The target is the glyoxalase/bleomycin resistance protein/dioxygenase from Rhodobacterales.

Target sequence: MRSETRFRDGHLRGTASMKITTAGLILFTPQYQACVTFYRDCLRLRLLHRINRPGETLSTFDLGGAYLMIEPEDDPAAALARLPLKLRFNVPDVQASSEKLRQRGVEVRLRHHSWGSTAEFSDPAGTRCALRSDEGFGV

Starting nanobody, numbered sequentially along the chain: QVQLQESGGGLVQAGGSLRLSCAASGNTSGIYVMGWYRQAPGKEREFVAAINYDGDTLYADSVKGRFTISRDNAKNTVYLQMNSLKPEDTAVYYCASGGRSYWGQGTQVTVSS

The predicted pose of the binder on its target:
């Protein structure tokens, strides 16, 4: 009854969260086709949906529990936006995946950390991207 | 919510100048890019110029060298200095922010020959 009741009262009541069934990112880019080709052919992500009809063009890729949707951007002002974001893809073998990306024409910069390796690159729109080792993630 | 208010439009002769202002109010702390767009009668709205919080700018080719965009971050205000105006610049000028999620009501610019 001692510390457990105190932790329950203050801790559990403040931790309720919204239930989210699926989450994703939308990349709006004037480099639409180049980005679709990059994620399909360089990263080899699985295409979930593609729409190409008047007024609606998009491609949606699987991110392993999330989605990445690519849409055209027709506003030149979007080129001046900066987002504090990076797309990160956990993979079993960063070095092997980086070599495959390099073979497909992607410039990849490897970095070593005490906990593992990352590989940094950009998509055709300049979006910051990275691979990360899956081992030890979340612990 | 953000409110945008344009001012400074009017009638001017060709070769003249006008300065437009766009004042932002409300929750403006997240506004990074602000831009000017225009719509002439019978035409679609088109991009004119944009500026980000760091002062980087971009211009449509049709106004490059004649128009200058600037901003005063302390006042949450963006300006468009329009020089060497031509009749083809006649339009309603709109300020936009937040990826075109917020728009002003527009200000008329009329350039007579």

All structures and binding effects described here are computed, and none is measured.

The first candidate makes three swaps in the binder: Val33 to Gln in CDR1, and Asn52 to Arg and Leu58 to Gln in CDR2. The modelled interface deteriorates. Neither design can be placed on the target with confidence, so no contact explains the result. The starting nanobody remains the template, meaning the best design so far, from which each new candidate is made.

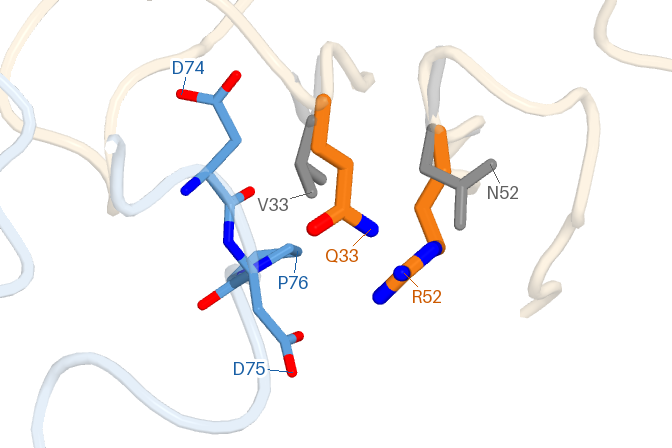
Val33 to Gln and Asn52 to Arg are shown near target Asp74, Asp75 and Pro76, with the old binder laid onto the new pose, old side chains gray, new ones orange and target residues blue. The close-ups each come from a single predicted structure, whose polar contacts are dashed; a bond that most other predictions lack is treated as absent in the text.

Swapping Gly98 to Tyr in CDR3 makes the modelled interaction stronger. With glycine, the binder has no reliable placement. With tyrosine it has one, in which the new side chain hydrogen bonds to target Glu73 and Arg128 and lies against both, as well as Asp75, Ala77, Ala78 and Ala81. The three alanines belong to a target helix, and their small side chains probably leave a nonpolar surface that a ring can cover while its hydroxyl reaches polar neighbors. This candidate becomes the template.

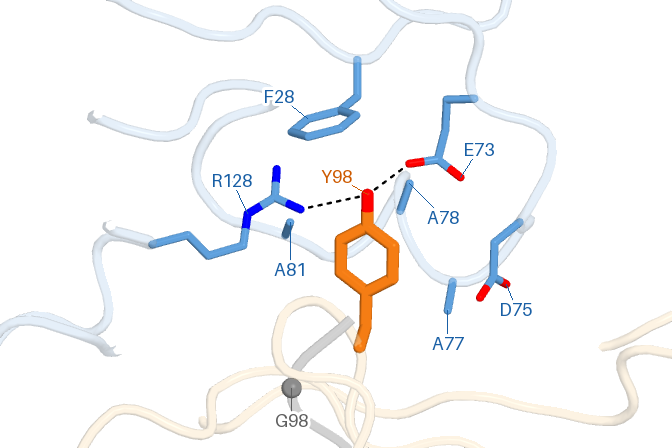
Gly98 to Tyr is shown among target Glu73, Asp75, Ala77, Ala78, Ala81 and Arg128, with the old binder laid onto the new pose.

With Ser101 to Gly, also in CDR3, the modelled interface is about the same. Both residues hydrogen bond to target Arg109 through the binder's backbone, which may be why the side chain is dispensable. Neighboring binder Arg100 loses its own backbone bond to Arg109 at no evident net cost. The template keeps Ser101.

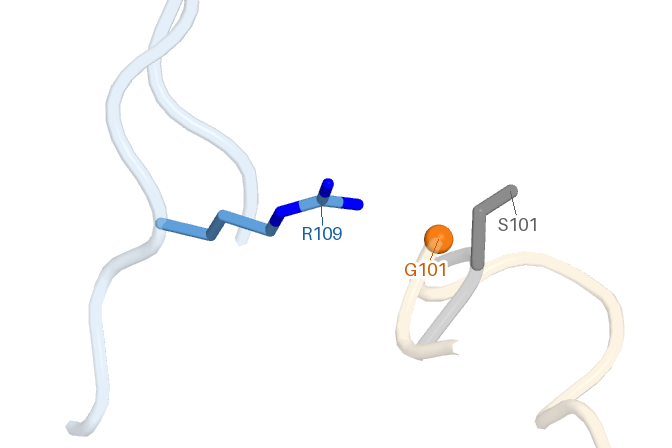
Ser101 to Gly is shown beside target Arg109.

Gly30 to Ser in CDR1 leaves the modelled interaction essentially unchanged. The glycine only grazes target Ser122, Asp123 and Gly126, and the serine grazes Ser122 alone. Elsewhere, binder Ser101 gains a hydrogen bond to target Glu120, while binder Arg100 loses its backbone bond to target Arg109 and its contact with Phe121. These shifts may offset one another, and the swap is not kept.

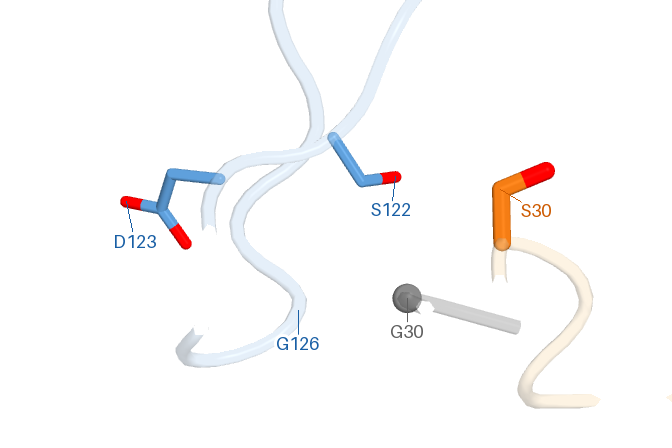
Gly30 to Ser is shown with target Ser122, Asp123 and Gly126.

The next candidate combines Gly30 to Ser with Asp56 to Asn in CDR2 and Arg100 to Ser in CDR3, and the modelled interface improves. Binder Ser30 again just brushes target Ser122, and position 56 skims target Leu80 both before and after. At position 100, serine keeps the backbone bond to target Arg109 but gives up the arginine's hydrogen bond to the backbone of Glu107 and its packing against Glu120 and Phe121. Binder Tyr98 also stops resting on target Arg128.

These losses do not explain a gain. Removing a positive charge near target Arg109 might help, but no swap can be credited alone. All three enter the template.

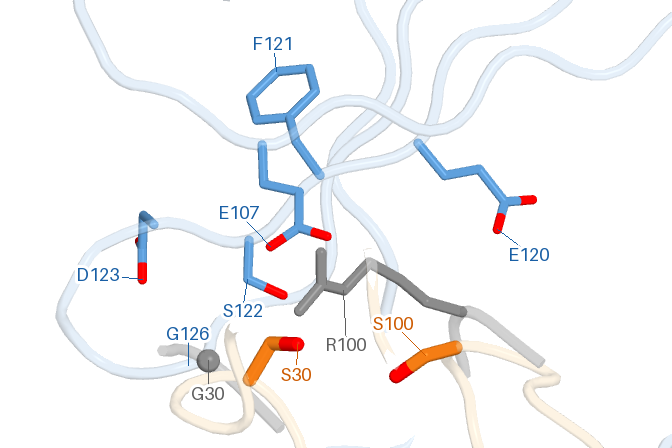
Arg100 to Ser and Gly30 to Ser are shown with target Glu107, Glu120, Phe121 and Ser122.

When Tyr32 to Met in CDR1 is joined by Tyr98 to Asn and Ser101 to Ala in CDR3, the modelled interaction gets far weaker. In the template, Tyr32 rests against target Ala81 and Arg82, Tyr98 covers the target's helical alanines and bonds to Glu73, and the backbone of Ser101 bonds to target Arg109. The candidate has no dependable placement at all. Losing two aromatic rings is a plausible cause, but the effects cannot be separated. The template stands.

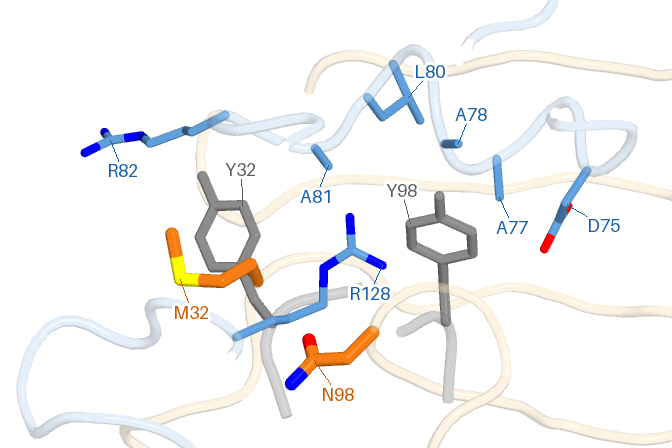
Tyr98 to Asn and Tyr32 to Met are shown with target Asp75, Ala77, Ala78, Ala81 and Arg82.

Ser101 to Gly, now on the template that carries Ser100, makes no appreciable difference to the modelled interface. The backbone hydrogen bond to target Arg109 survives, which again suggests that the serine side chain contributes little. The swap is not carried forward.

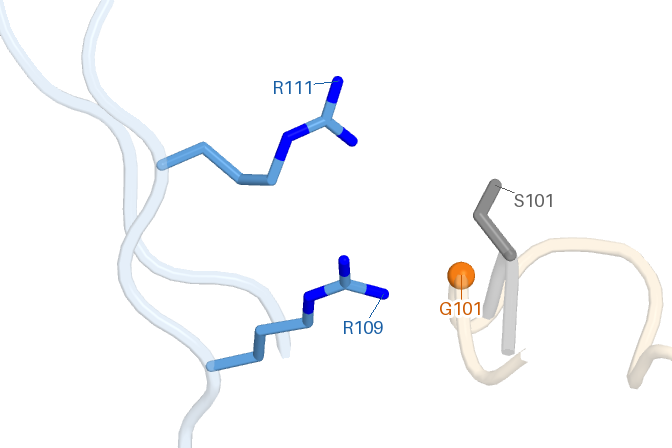
Ser101 to Gly is shown with target Arg109 and Arg111.

With Tyr98 to Arg alone, the modelled interface deteriorates sharply. The arginine forms a salt bridge with target Glu73 and still lies against Ala77 and Ala78, but it loses the tyrosine's packing with Glu73, Asp75 and Ala81. It also brings a positive charge close to target Arg128. The salt bridge apparently cannot make up for the poorer coverage and likely repulsion, and Tyr98 stays.

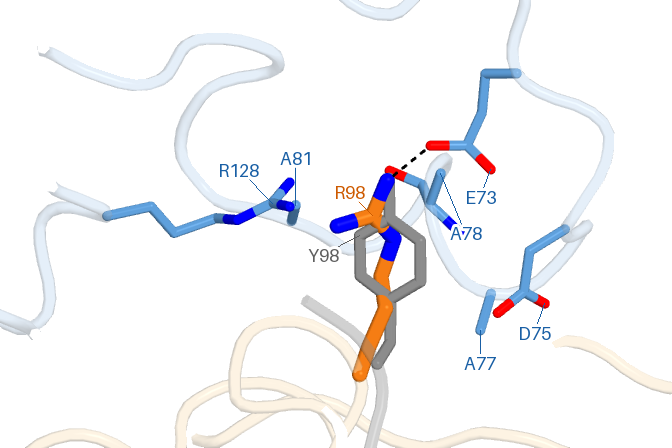
Tyr98 to Arg is shown with target Glu73, Asp75, Ala77, Ala78, Ala81 and Arg128.

Gly26 to Lys and Ser29 to Glu in CDR1, made together with Ser101 to Gly, give a stronger modelled interaction. Neither CDR1 position has a lasting target contact beforehand. Now Lys26 forms a salt bridge with target Glu107, while Glu29 forms one with target Arg82 and sits against Gly126. Binder Gly101 retains the backbone bond to target Arg109, and binder Asn27 loses its contact with Glu107. Since the glycine swap is neutral alone, the gain probably involves one or both CDR1 swaps, each of which meets an opposite charge. The template takes all three.

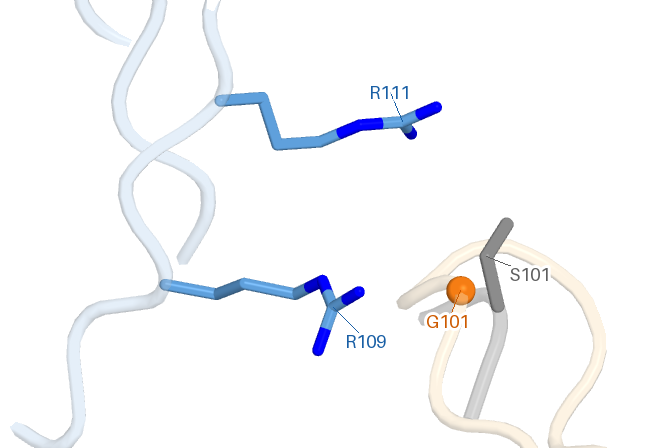
Ser101 to Gly is shown next to target Arg109 and Arg111.

Thr28 to Ile in CDR1 weakens the modelled interaction. Neither residue touches the target consistently, so the contacts offer no explanation. The template retains threonine.

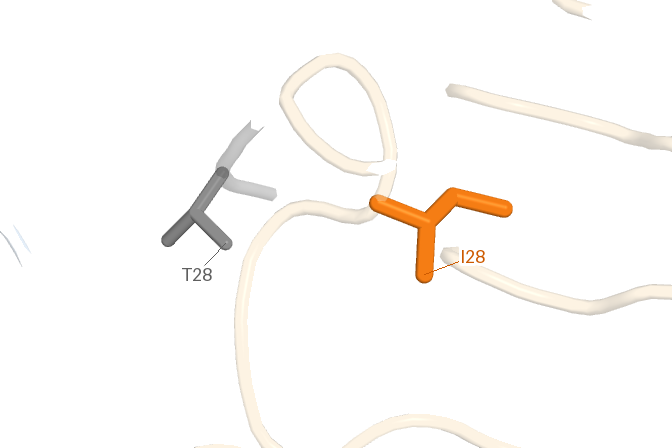
Thr28 to Ile is shown with the old binder laid onto the new pose and no target residue near enough to draw.

Another candidate brings together Thr57 to Ser in CDR2 with Tyr98 to Phe and Tyr102 to Arg in CDR3. The modelled interface deteriorates greatly. Position 57 only grazes target Leu80 either way. Phe98 covers the same target residues as tyrosine but, lacking the hydroxyl, cannot hydrogen bond to Glu73. At position 102, a ring lying against target Arg109 gives way to a salt bridge with Glu107, and binder Gly101 loses its backbone bond to Arg109. The missing hydroxyl, the loosened hold on Arg109 or both could be responsible. None of these swaps is kept.

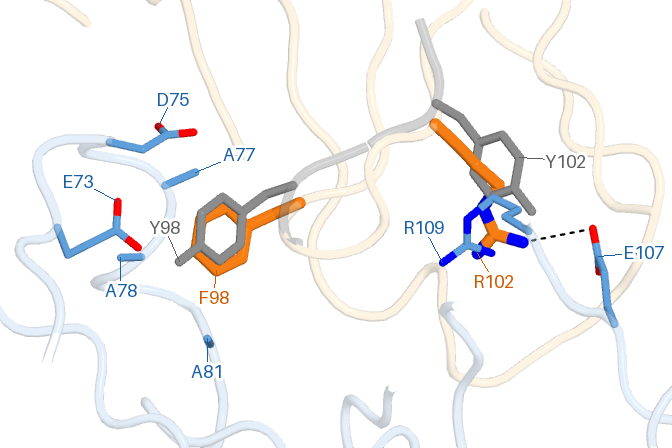
Tyr98 to Phe and Tyr102 to Arg are shown with target Glu73, Asp75, Ala77, Ala78, Ala81, Glu107 and Arg109.

Reverting Glu29 to Ser leaves the modelled interaction about as strong as before. The salt bridge with target Arg82 disappears, and the serine merely brushes Ser122, Asp123 and Gly126. That bridge therefore seems to add little, which hints that Lys26 matters more to the earlier gain, although that swap is not tested alone. Glu29 remains in the template.

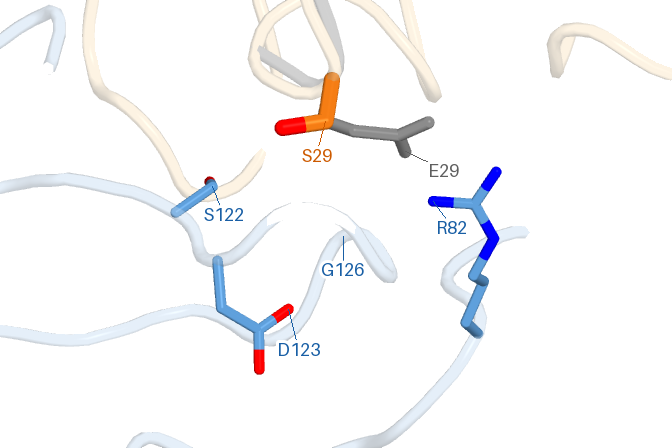
Glu29 to Ser is shown with target Arg82, Ser122, Asp123 and Gly126.

Tyr32 to Gln in CDR1, along with Gly99 to Leu and Gly101 to Lys in CDR3, makes the modelled interaction much weaker. Where the tyrosine rests on target Ala81 and Arg82, glutamine scarcely reaches Arg82. Leu99 gains packing against target Arg128, which the glycine only skims. Lys101 loses the backbone bond to target Arg109 and makes just glancing contact with Glu73, Asp75 and Arg111. The lost ring may matter, and two bulky replacements for glycine may distort CDR3, but no single cause is isolated. The template is unchanged.

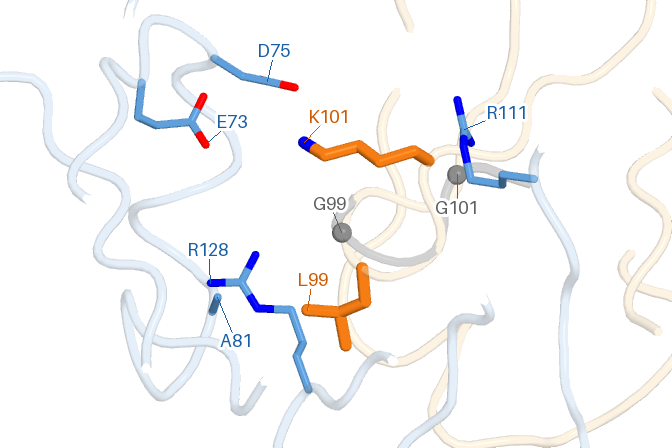
Gly101 to Lys and Gly99 to Leu are shown with target Glu73, Asp75, Ala81, Arg111 and Arg128.

When the only swap is Tyr32 to Glu, the modelled interface deteriorates. The glutamate still lies against target Ala81 and Arg82, and it adds both a salt bridge with Arg82 and a hydrogen bond to that residue's backbone, so the contacts alone do not account for the loss. Perhaps a broad ring fits this surface better, or the new bonds fail to repay the cost of stripping water from a charged group. Tyr32 is retained.

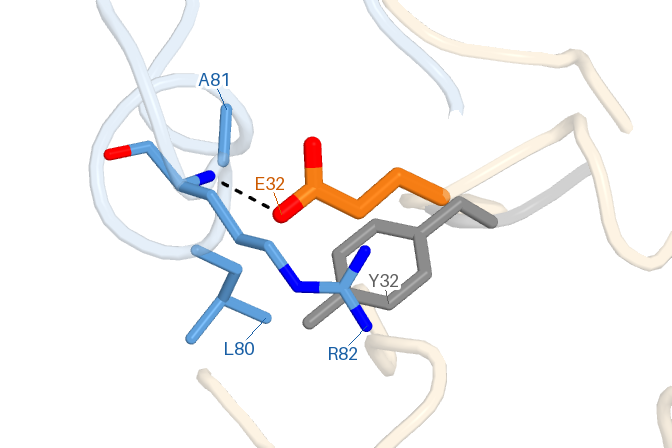
Tyr32 to Glu is shown with target Leu80, Ala81 and Arg82.

After Tyr98 to Thr, the modelled interaction is far weaker. The short side chain keeps only the contact with target Ala77, giving up the hydrogen bond to Glu73 and the rest of the ring's footprint. Having a hydroxyl is apparently not enough without the reach and flat surface of tyrosine. The swap is dropped.

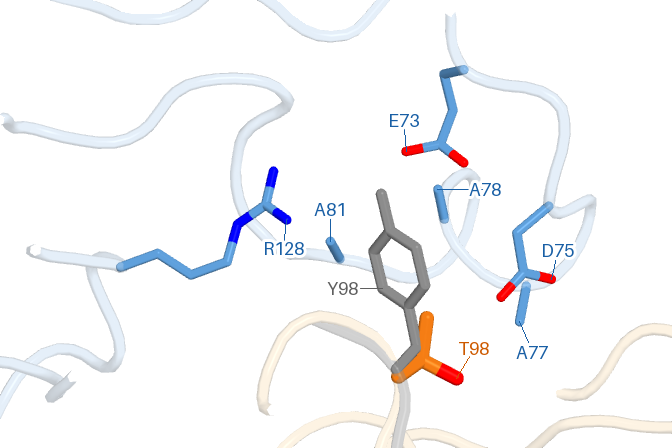
Tyr98 to Thr is shown with target Glu73, Asp75, Ala77, Ala78, Ala81 and Arg128.

With Asn56 to Asp and Thr57 to Val in CDR2, plus Tyr102 to Phe in CDR3, the modelled interface deteriorates. Both CDR2 positions stay in marginal contact with target Leu80. The clearest change is at position 102, where tyrosine rests on target Arg109 but phenylalanine only brushes it and Glu107. That looser fit may contribute, though the CDR2 swaps, one of which restores a negative charge, cannot be ruled out. The template stays as it is.

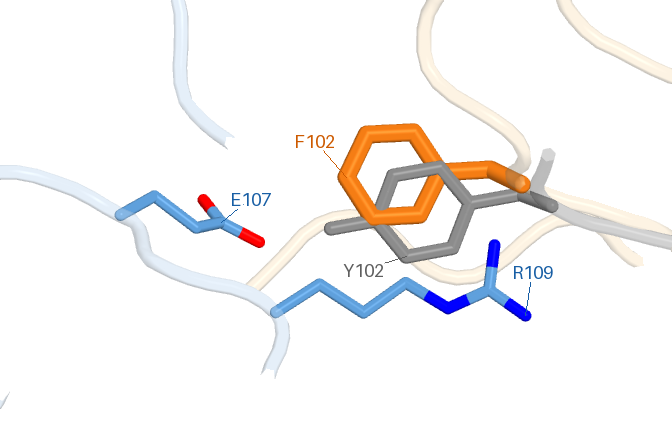
Tyr102 to Phe is shown with target Glu107 and Arg109.

Asp54 to Glu in CDR2 strengthens the modelled interaction. The aspartate has no persistent target contact, whereas glutamate, longer by one carbon, just reaches target Arg82. Bringing opposite charges closer may help, but no salt bridge appears, and so light a contact is only a tentative explanation. The swap joins the template.

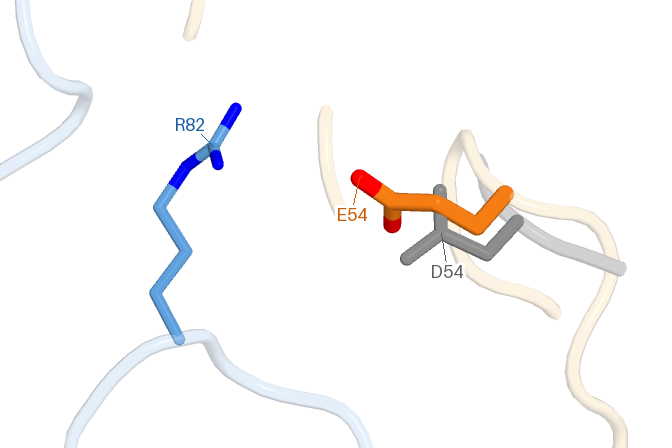
Asp54 to Glu is shown with target Arg82.

This last candidate is the best overall, with a modelled interaction far stronger than that of the starting nanobody. It carries Gly26 to Lys, Ser29 to Glu, Gly30 to Ser, Asp54 to Glu, Asp56 to Asn, Gly98 to Tyr, Arg100 to Ser and Ser101 to Gly, and its interface is predicted with confidence.

Final sequence: QVQLQESGGGLVQAGGSLRLSCAASKNTESIYVMGWYRQAPGKEREFVAAINYEGNTLYADSVKGRFTISRDNAKNTVYLQMNSLKPEDTAVYYCASYGSGYWGQGTQVTVSS

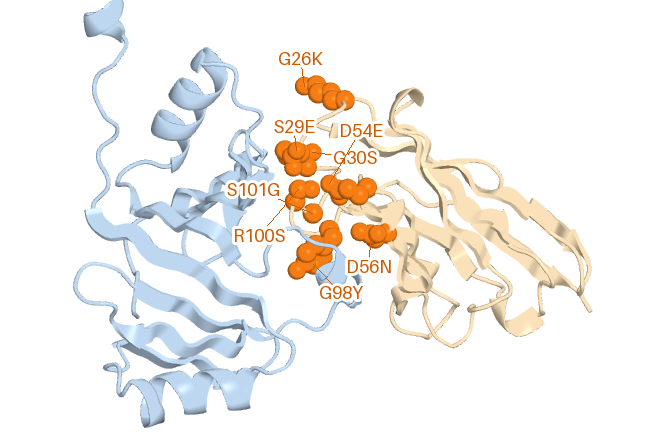
The whole final complex is shown with the target pale blue, the binder pale orange and the side chains that differ from the start as orange spheres.

Above all, the predictions favor tyrosine at binder position 98, with its ring over target Ala77, Ala78 and Ala81 and its hydroxyl bonded to Glu73. Unchanged, mostly nonpolar binder residues surround the same target helix: Val33 meets Leu80 and Ala81, Phe47 meets Pro76 and Ala77, Ala50 meets Ala77, and Leu58 meets Pro76 and Leu80. Binder Tyr37 adds a hydrogen bond to target Asp75, and binder Asn52 one to the backbone of Leu80. Tyrosine is also preferred at position 32, against target Ala81 and Arg82.

Around target Arg109, the predictions favor small residues at binder positions 100 and 101, which bond through their backbones, and probably tyrosine at 102, although the evidence comes largely from combined swaps. Complementary charges may help nearby, with lysine at 26 toward target Glu107 and glutamate at 54 toward Arg82, but neither is a firm contact in the final model. Position 29 accepts glutamate or serine.

The predictions argue against arginine or a short side chain at 98, glutamate at 32, isoleucine at 28 and, less certainly, bulky residues at 99 and 101. They also discourage trading an interface tyrosine for a salt bridge, since every candidate that does so has a weaker modelled interaction.